The target is a TlpA family protein disulfide reductase from a Campylobacterales bacterium.

Target sequence (possibly a single domain): MKKIIFTILLTLITTLNAETATNPHFTITDTTNSAINITDLKQGLLFNEYKGKAVLLIMFGHNCPPCREEMPELIELFKKNKDRLAIVAIEVQGYKTAQLAQFKKSEGINYTLISGEDNQKFVQHIFTRAGWQGQIPFLIAIDKNGEVKDIRAGLLGKETLKGFVDSLNR

Starting minibinder: MREEVREEALRLARRYLEEFRRYKAEHGATLDSFNDYVLGFQRELFRRFSREDVREFLASEDYADFWYAMKKVFKQ

Folding the sequences together gives this model.
């Protein structure tokens, strides 16, 4: 009787810890107030809502000339590759979610935008894990399995961006 | 952002622009070498100044002027 009660109690504690360990490591909120759940992997980041897609994770600013020059290429890239690509761009020049939603609309952006101001824990994680110093634009290329395959900074050319979609989906 | 931070950032911007111009004249330029100079400038700002001051400068007309001047040199 005593041994059975102890075993049941230990199993319950273990079950609670396992559920906590299997929860997404981060939850971030996009400009539509939808949640995106991110599991931190040894080799990268798994975006639960984008499983099976390549992910381009981008740090950018609303008043950043090279970032704005890149936007039309990202819009076209996403438009052509919706079934195999997600683009998640985190704004780091101080827009809150409502301001960023207005920016998304006015610029005709068709990919996912995240306010860094309203999602600071995940931004800090990128500083720590990716060795990001704050330079923008900054791109983390993640394959369909959540593995980080490349990290790039600065203005990227059309061929480089297109090449990521192909290589990350192999 | 204090005026002395802005004046120092502008001085650094002029130095990076002049160095890139010389580099291009001697070696030509690629998007990679253009990015090396632009990002080198940004990294130096982050080393010297607070993150808040750098964020403010990178969102300013002064930084935009630097970036378009760099792009003009690159495209020449």
């Amino acid at each position: 009787m005593k041994k059975i009660i102890f075993t049941i109690l230990l199993t319950l504690i273990t079950t609670l810890n396992a559920e906590t360990a299997t929860n997404p490591h981060f939850t971030i909120t996009d400009t539509t107030n939808s949640a995106i759940n991110i599991t931190d992997l040894k080799q990268g980041l798994l975006f639960n809502e984008y499983k099976g897609k390549a992910v381009l994770l981008i740090m950018f600013g609303h008043n950043c000339p090279p970032c704005r020059e890149e936007m039309p290429e990202l819009i076209e890239l996403f438009k052509k590759n919706k079934d195999r690509l997600a683009i998640v761009a985190i704004e780091v020049q101080g827009y809150k979610t409502a301001q960023l939603a207005q920016f998304k609309k006015s610029e005709g952006i068709n990919y996912t935008l995240i306010s860094g101001e309203d999602n600071q824990k995940f931004v800090q994680h990128i500083f720590t894990r990716a060795g990001w110093q704050g330079q923008i634009p900054f791109l983390i290329a993640i394959d369909k399995n959540g593995e980080v395959k490349d990290i790039r900074a600065g203005l990227l050319g059309k061929e480089t961006l297109k090449g990521f979609v192909d290589s990350l989906n192999r | 952002m204090r005026e002395e931070v802005r004046e120092e950032a502008l001085r650094l911007a002029r130095r990076y622009l002049e160095e890139f111009r010389r580099y291009k004249a001697e070696h030509g330029a690629t998007l990679d070498s253009f990015n090396d100079y632009v990002l080198g400038f940004q990294r130096e700002l982050f080393r010297r100044f607070s993150r808040e001051d750098v964020r403010e400068f990178l969102a300013s007309e002064d930084y935009a002027d630097f970036w378009y001047a760099m792009k003009k040199v690159f495209k020449q």

All structures and binding effects here were computed rather than measured, and they may be mistaken.

Following Q42R, the first candidate was predicted to bind more weakly than the starting design. Gln42, in the binder's second helix, had hydrogen bonded to the backbone of target Ile136. The longer arginine bonded to the backbone of Gln133 and Gly134 instead. Binder Trp67 gained a contact with target Leu155, but Leu39, Phe46 and Arg51 all lost contacts, suggesting that arginine disturbed the surrounding fit.

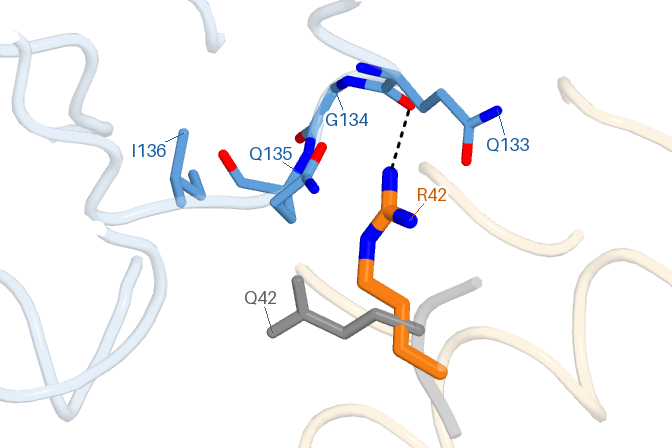
Q42R beside target Gln133, Gly134, Gln135 and Ile136, with the old side chain in gray, the new one in orange and target residues in blue. Here and below, any dashes link polar atoms that lie close in one sampled model; the discussion ignores those that don't recur across predictions.

L39S and W67N together were expected to lower affinity sharply. Leu39 in the second helix had rested against target Ala153 and Gly154, and Trp67 in the fourth against Pro65 and Pro66. With small polar residues at both sites, the binder could not be placed reliably. Lost nonpolar surface was a plausible cause, though this pair could not show which replacement mattered.

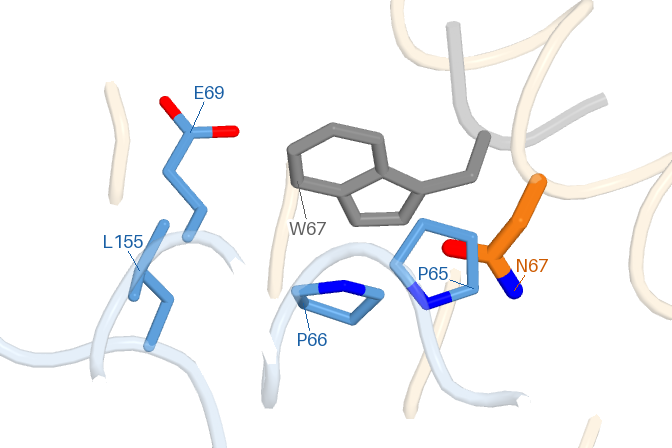
W67N with target Pro65, Pro66, Glu69 and Leu155.

The A59F variant's affinity probably sank far below that of the parent sequence, the best design so far. Ala59, in the third helix, had used its backbone to hydrogen bond with target Asn63. Phenylalanine left no dependable model of the complex, perhaps because its rigid ring could not fit where the binder's backbone came so close to the target.

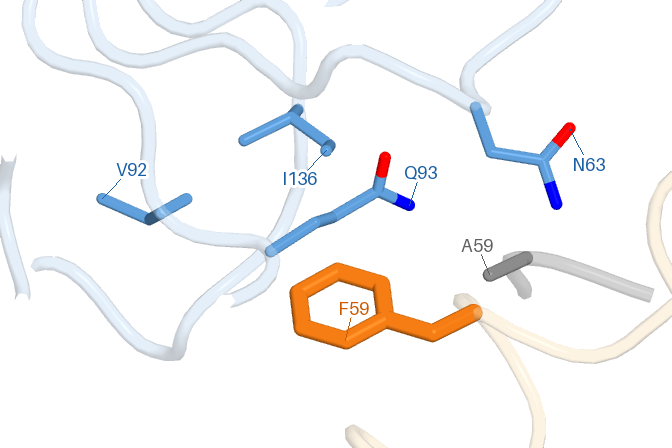
A59F with target Asn63, Val92, Gln93 and Ile136.

The candidate with R51G and W67N, modelled with the target, was seemingly a much weaker binder. Arg51 in the third helix had lain against target Phe127, and Trp67 against the two prolines. The new binding arrangement was uncertain. Glycine removes a side chain and can loosen a helix, but its effect was entangled with that of W67N.

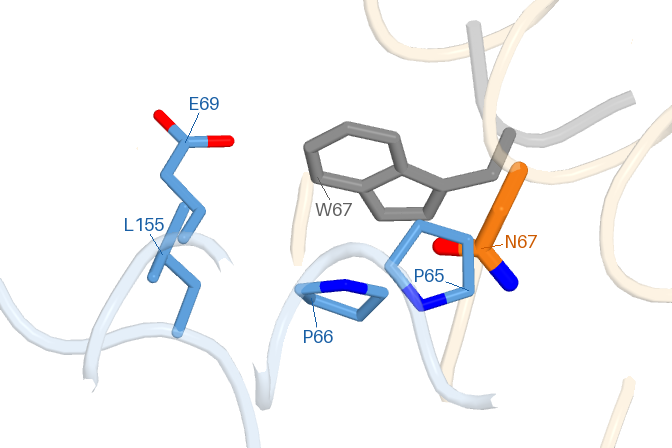
W67N near target Pro65, Pro66, Glu69 and Leu155.

For N35D, the predicted result was a loss of binding relative to the parent sequence. Asn35 in the second helix had touched target Gly154 and hydrogen bonded to the backbone of Leu155. Aspartate did both too, so the contacts did not explain the decline. One possibility was the cost of partly burying a negative charge.

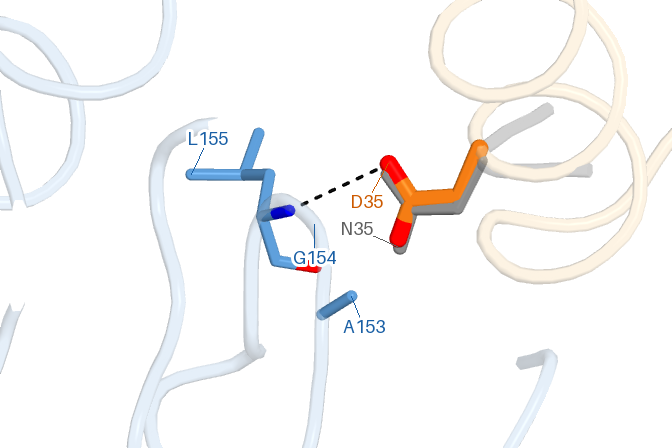
N35D with target Ala153, Gly154 and Leu155.

With F46L, the modelled interaction lost strength. Phe46 in the second helix had covered target Gly134, whereas leucine touched Gln133 instead. Glycine leaves the backbone exposed, and a flat ring probably lay against it better than a branched side chain could.

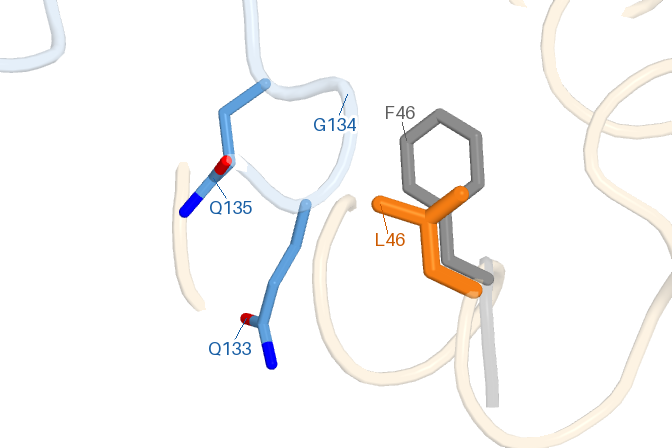
F46L with target Gln133, Gly134 and Gln135.

Following W67N alone, the binder was predicted to bind far more weakly. Without tryptophan against target Pro65 and Pro66, no reliable complex emerged. Aromatic faces stack well on proline rings, and a short amide offers little substitute. This replacement was enough to account for both earlier paired losses, leaving the effects of L39S and R51G unknown.

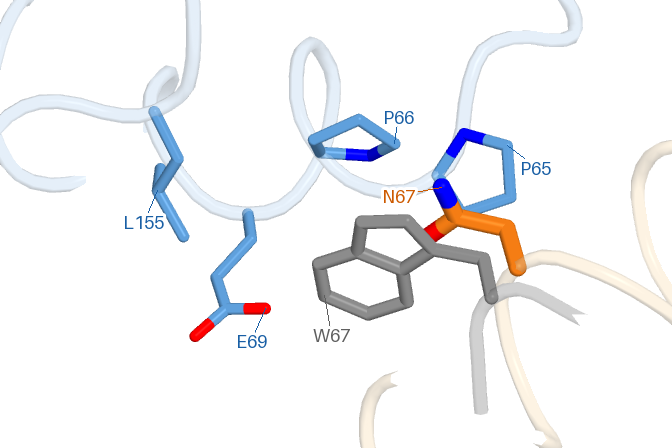
W67N beside target Pro65, Pro66, Glu69 and Leu155.

L39N with W67Y was expected to raise affinity, and this candidate became the parent sequence. Tyr67 kept tryptophan's contacts with both target prolines and added a hydrogen bond to Glu69. Asn39 gave up leucine's contact with target Gly154 but still touched Ala153 and bonded to its backbone. Binder Gln42 and Arg43 also gained contacts with target Gln135 and Gln133, respectively. Either replacement, or both, could have produced the gain.

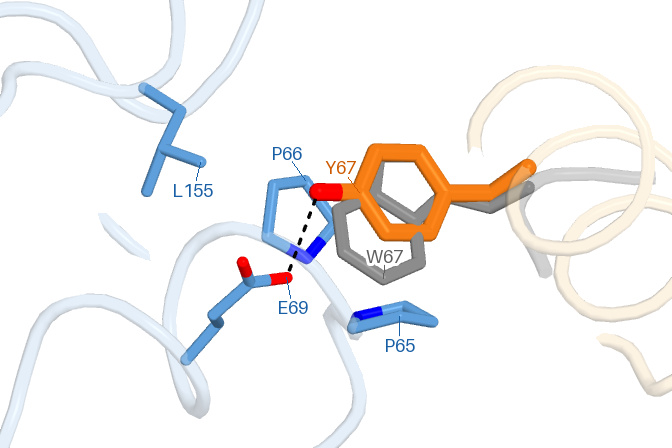
W67Y with target Pro65, Pro66, Glu69 and Leu155.

With N35S and L58H, affinity probably fell below that of the new parent sequence. Ser35 kept asparagine's contacts with target Gly154 and Leu155, while His58 in the third helix, like leucine, only grazed Asn63 and Gln93. Binder Phe46 reached target Gln135, but Asn39 lost its bond to Ala153 and Arg55 its contact with Gln93. A subtle shift in fit seemed likely, though it could not be pinned on either replacement.

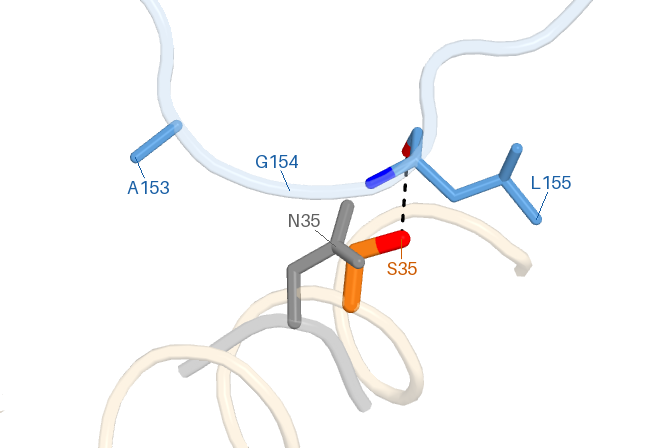
N35S with target Ala153, Gly154 and Leu155.

The R43L candidate appeared to be a stronger binder in the model, and it was carried forward. Arg43 in the second helix had touched only target Gln133, while leucine met both Gln133 and Gln135. Glutamine has a nonpolar stem beneath its polar tip, and leucine may have nestled against those stems without bringing a charge into the interface.

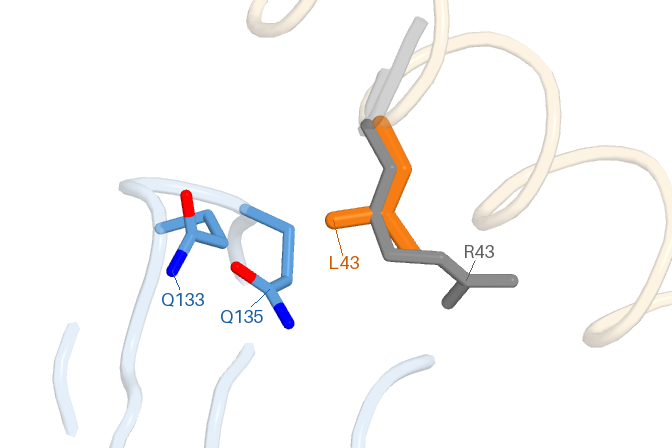
R43L with target Gln133 and Gln135.

For Y67Q, the computed result was a large loss of binding. Tyr67 had both covered the target's prolines and hydrogen bonded to Glu69. Glutamine can also donate a hydrogen bond, yet the complex could no longer be modelled with confidence. Together with W67N, this suggested that the aromatic ring was what this position chiefly needed.

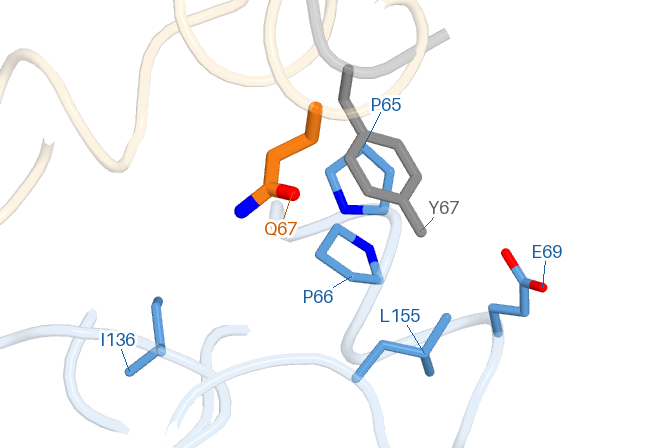
Y67Q with target Pro65, Pro66, Glu69, Ile136 and Leu155.

With N39I, the predicted interaction gained strength, making this the next parent sequence. Isoleucine gave up asparagine's hydrogen bond to the backbone of target Ala153 but touched Gln135, Ala153 and Gly154, a wider patch than even the original leucine had reached. Filling this space with a nonpolar side chain was apparently worth more than the bond.

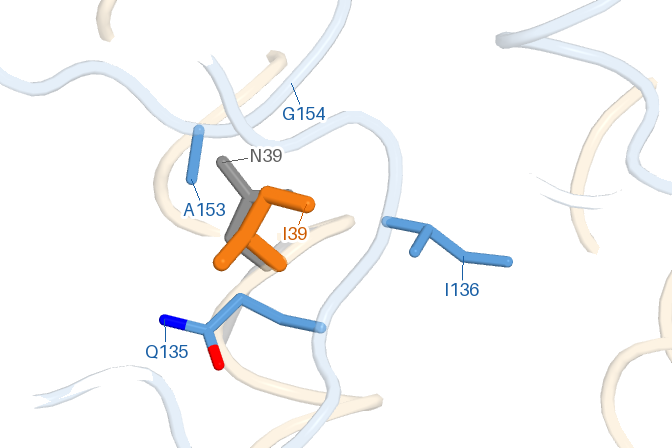
N39I with target Gln135, Ile136, Ala153 and Gly154.

Following R55L and A59M, the binder was predicted to bind about as strongly as before, and neither replacement was kept. Arg55 in the third helix had touched target Gln93 and formed a salt bridge with Glu117, whereas leucine only brushed Val92. Met59 preserved the backbone bond to target Asn63 and added contacts with Asn63 and Gln93. Gains and losses may have cancelled. Flexible methionine found room here, hinting that phenylalanine's trouble had been more than size alone.

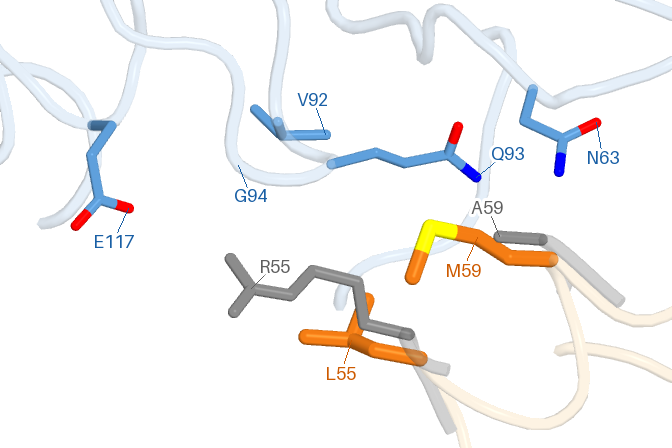
R55L and A59M with target Asn63, Val92, Gln93, Gly94 and Glu117.

Q42K with Y63F was expected to reduce affinity greatly. Binder Gln42 had touched target Gln135 and bonded to the Ile136 backbone, while Tyr63 in the fourth helix had leaned on Pro65. The candidate had no trustworthy placement on the target. Q42R had already suggested that position 42 was ill suited to a long, positive side chain, but losing the Tyr63 hydroxyl could also have mattered.

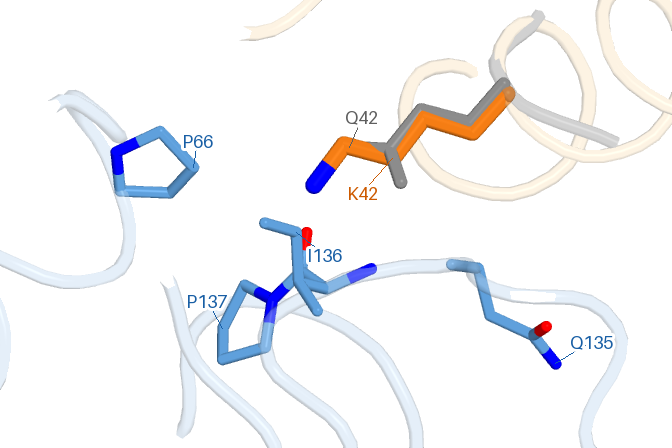
Q42K, with the variant laid onto the earlier design's pose, beside target Pro66, Gln135, Ile136 and Pro137.

The R51Q variant's affinity probably stayed level with that of the parent sequence, which was retained. Like arginine, glutamine lay against target Phe127, and it added a hydrogen bond to the Gln133 backbone. Meanwhile, binder Arg55 lost its salt bridge with target Glu117. Position 51 did not seem to need a positive charge.

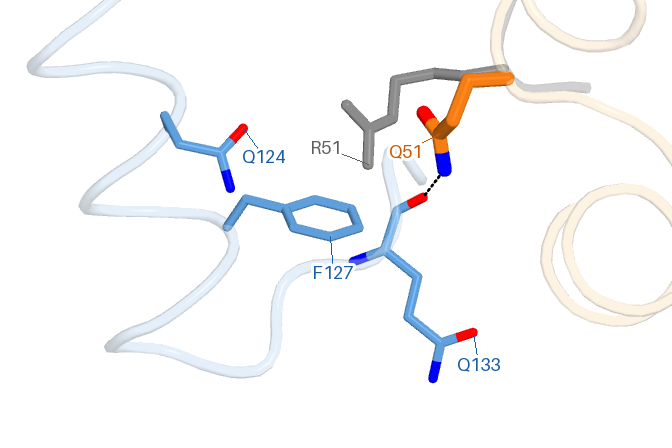
R51Q with target Gln124, Phe127 and Gln133.

The F46Y candidate, modelled with the target, was seemingly little different as a binder and was not adopted. Tyrosine kept phenylalanine's contacts with target Gln133 and Gly134 and added a hydrogen bond to the Gly134 backbone, while binder Arg55 again lost its salt bridge. The ring appeared to do the useful work, with no clear net benefit from the hydroxyl.

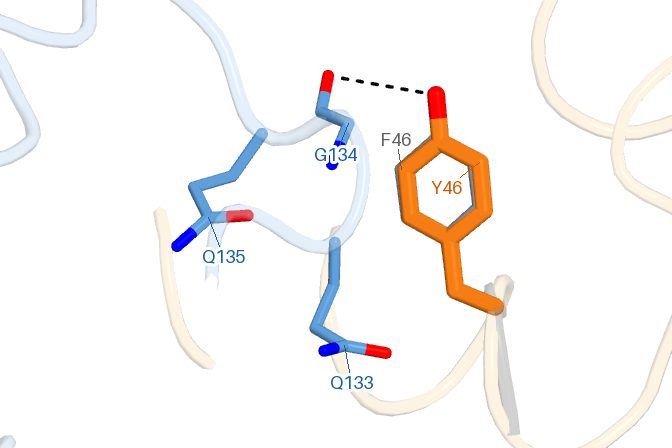
F46Y, with the old binder laid onto the new pose, beside target Gln133, Gly134 and Gln135.

The best design overall was the N39I candidate, which differed from the start by L39I, R43L and W67Y. Its interface was modelled with confidence, and it was predicted to bind far better than the starting design.

Final sequence: MREEVREEALRLARRYLEEFRRYKAEHGATLDSFNDYVIGFQLELFRRFSREDVREFLASEDYADFYYAMKKVFKQ

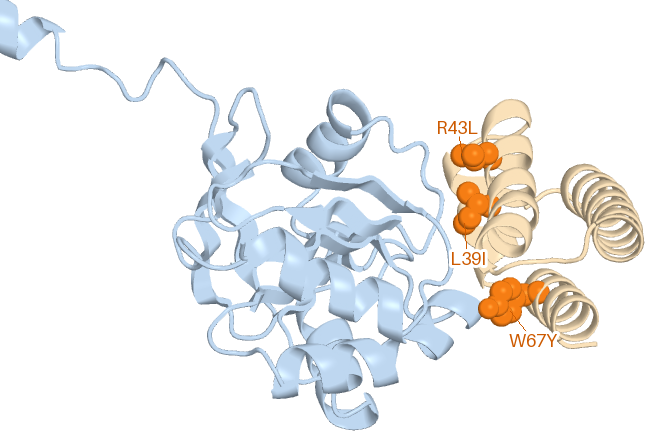
The final complex, with the target in pale blue, the binder in pale orange and side chains that differ from the start as orange spheres.

Against this target, the predictions favored an aromatic ring at binder position 67, over target Pro65 and Pro66, with tyrosine also able to reach Glu69. Along the binder's second helix, they favored nonpolar side chains at 39 and 43, specifically isoleucine against target Gln135, Ala153 and Gly154 and leucine against Gln133 and Gln135. They also favored phenylalanine or tyrosine at 46, over target Gly134, and the neutral amides Asn35 and Gln42, bonded to the backbone of target Leu155 and Ile136.

Binder Leu31 against target Leu155 and Leu156, Tyr63 and Tyr68 against Pro65, and Lys71 paired with Glu69 also contributed contacts, though none was varied alone. The third helix looked more tolerant, accepting glutamine at 51 and the pairing of Leu55 with Met59. The predictions argued most strongly against an amide at 67 or phenylalanine at 59, and also against aspartate at 35, arginine at 42 and leucine at 46.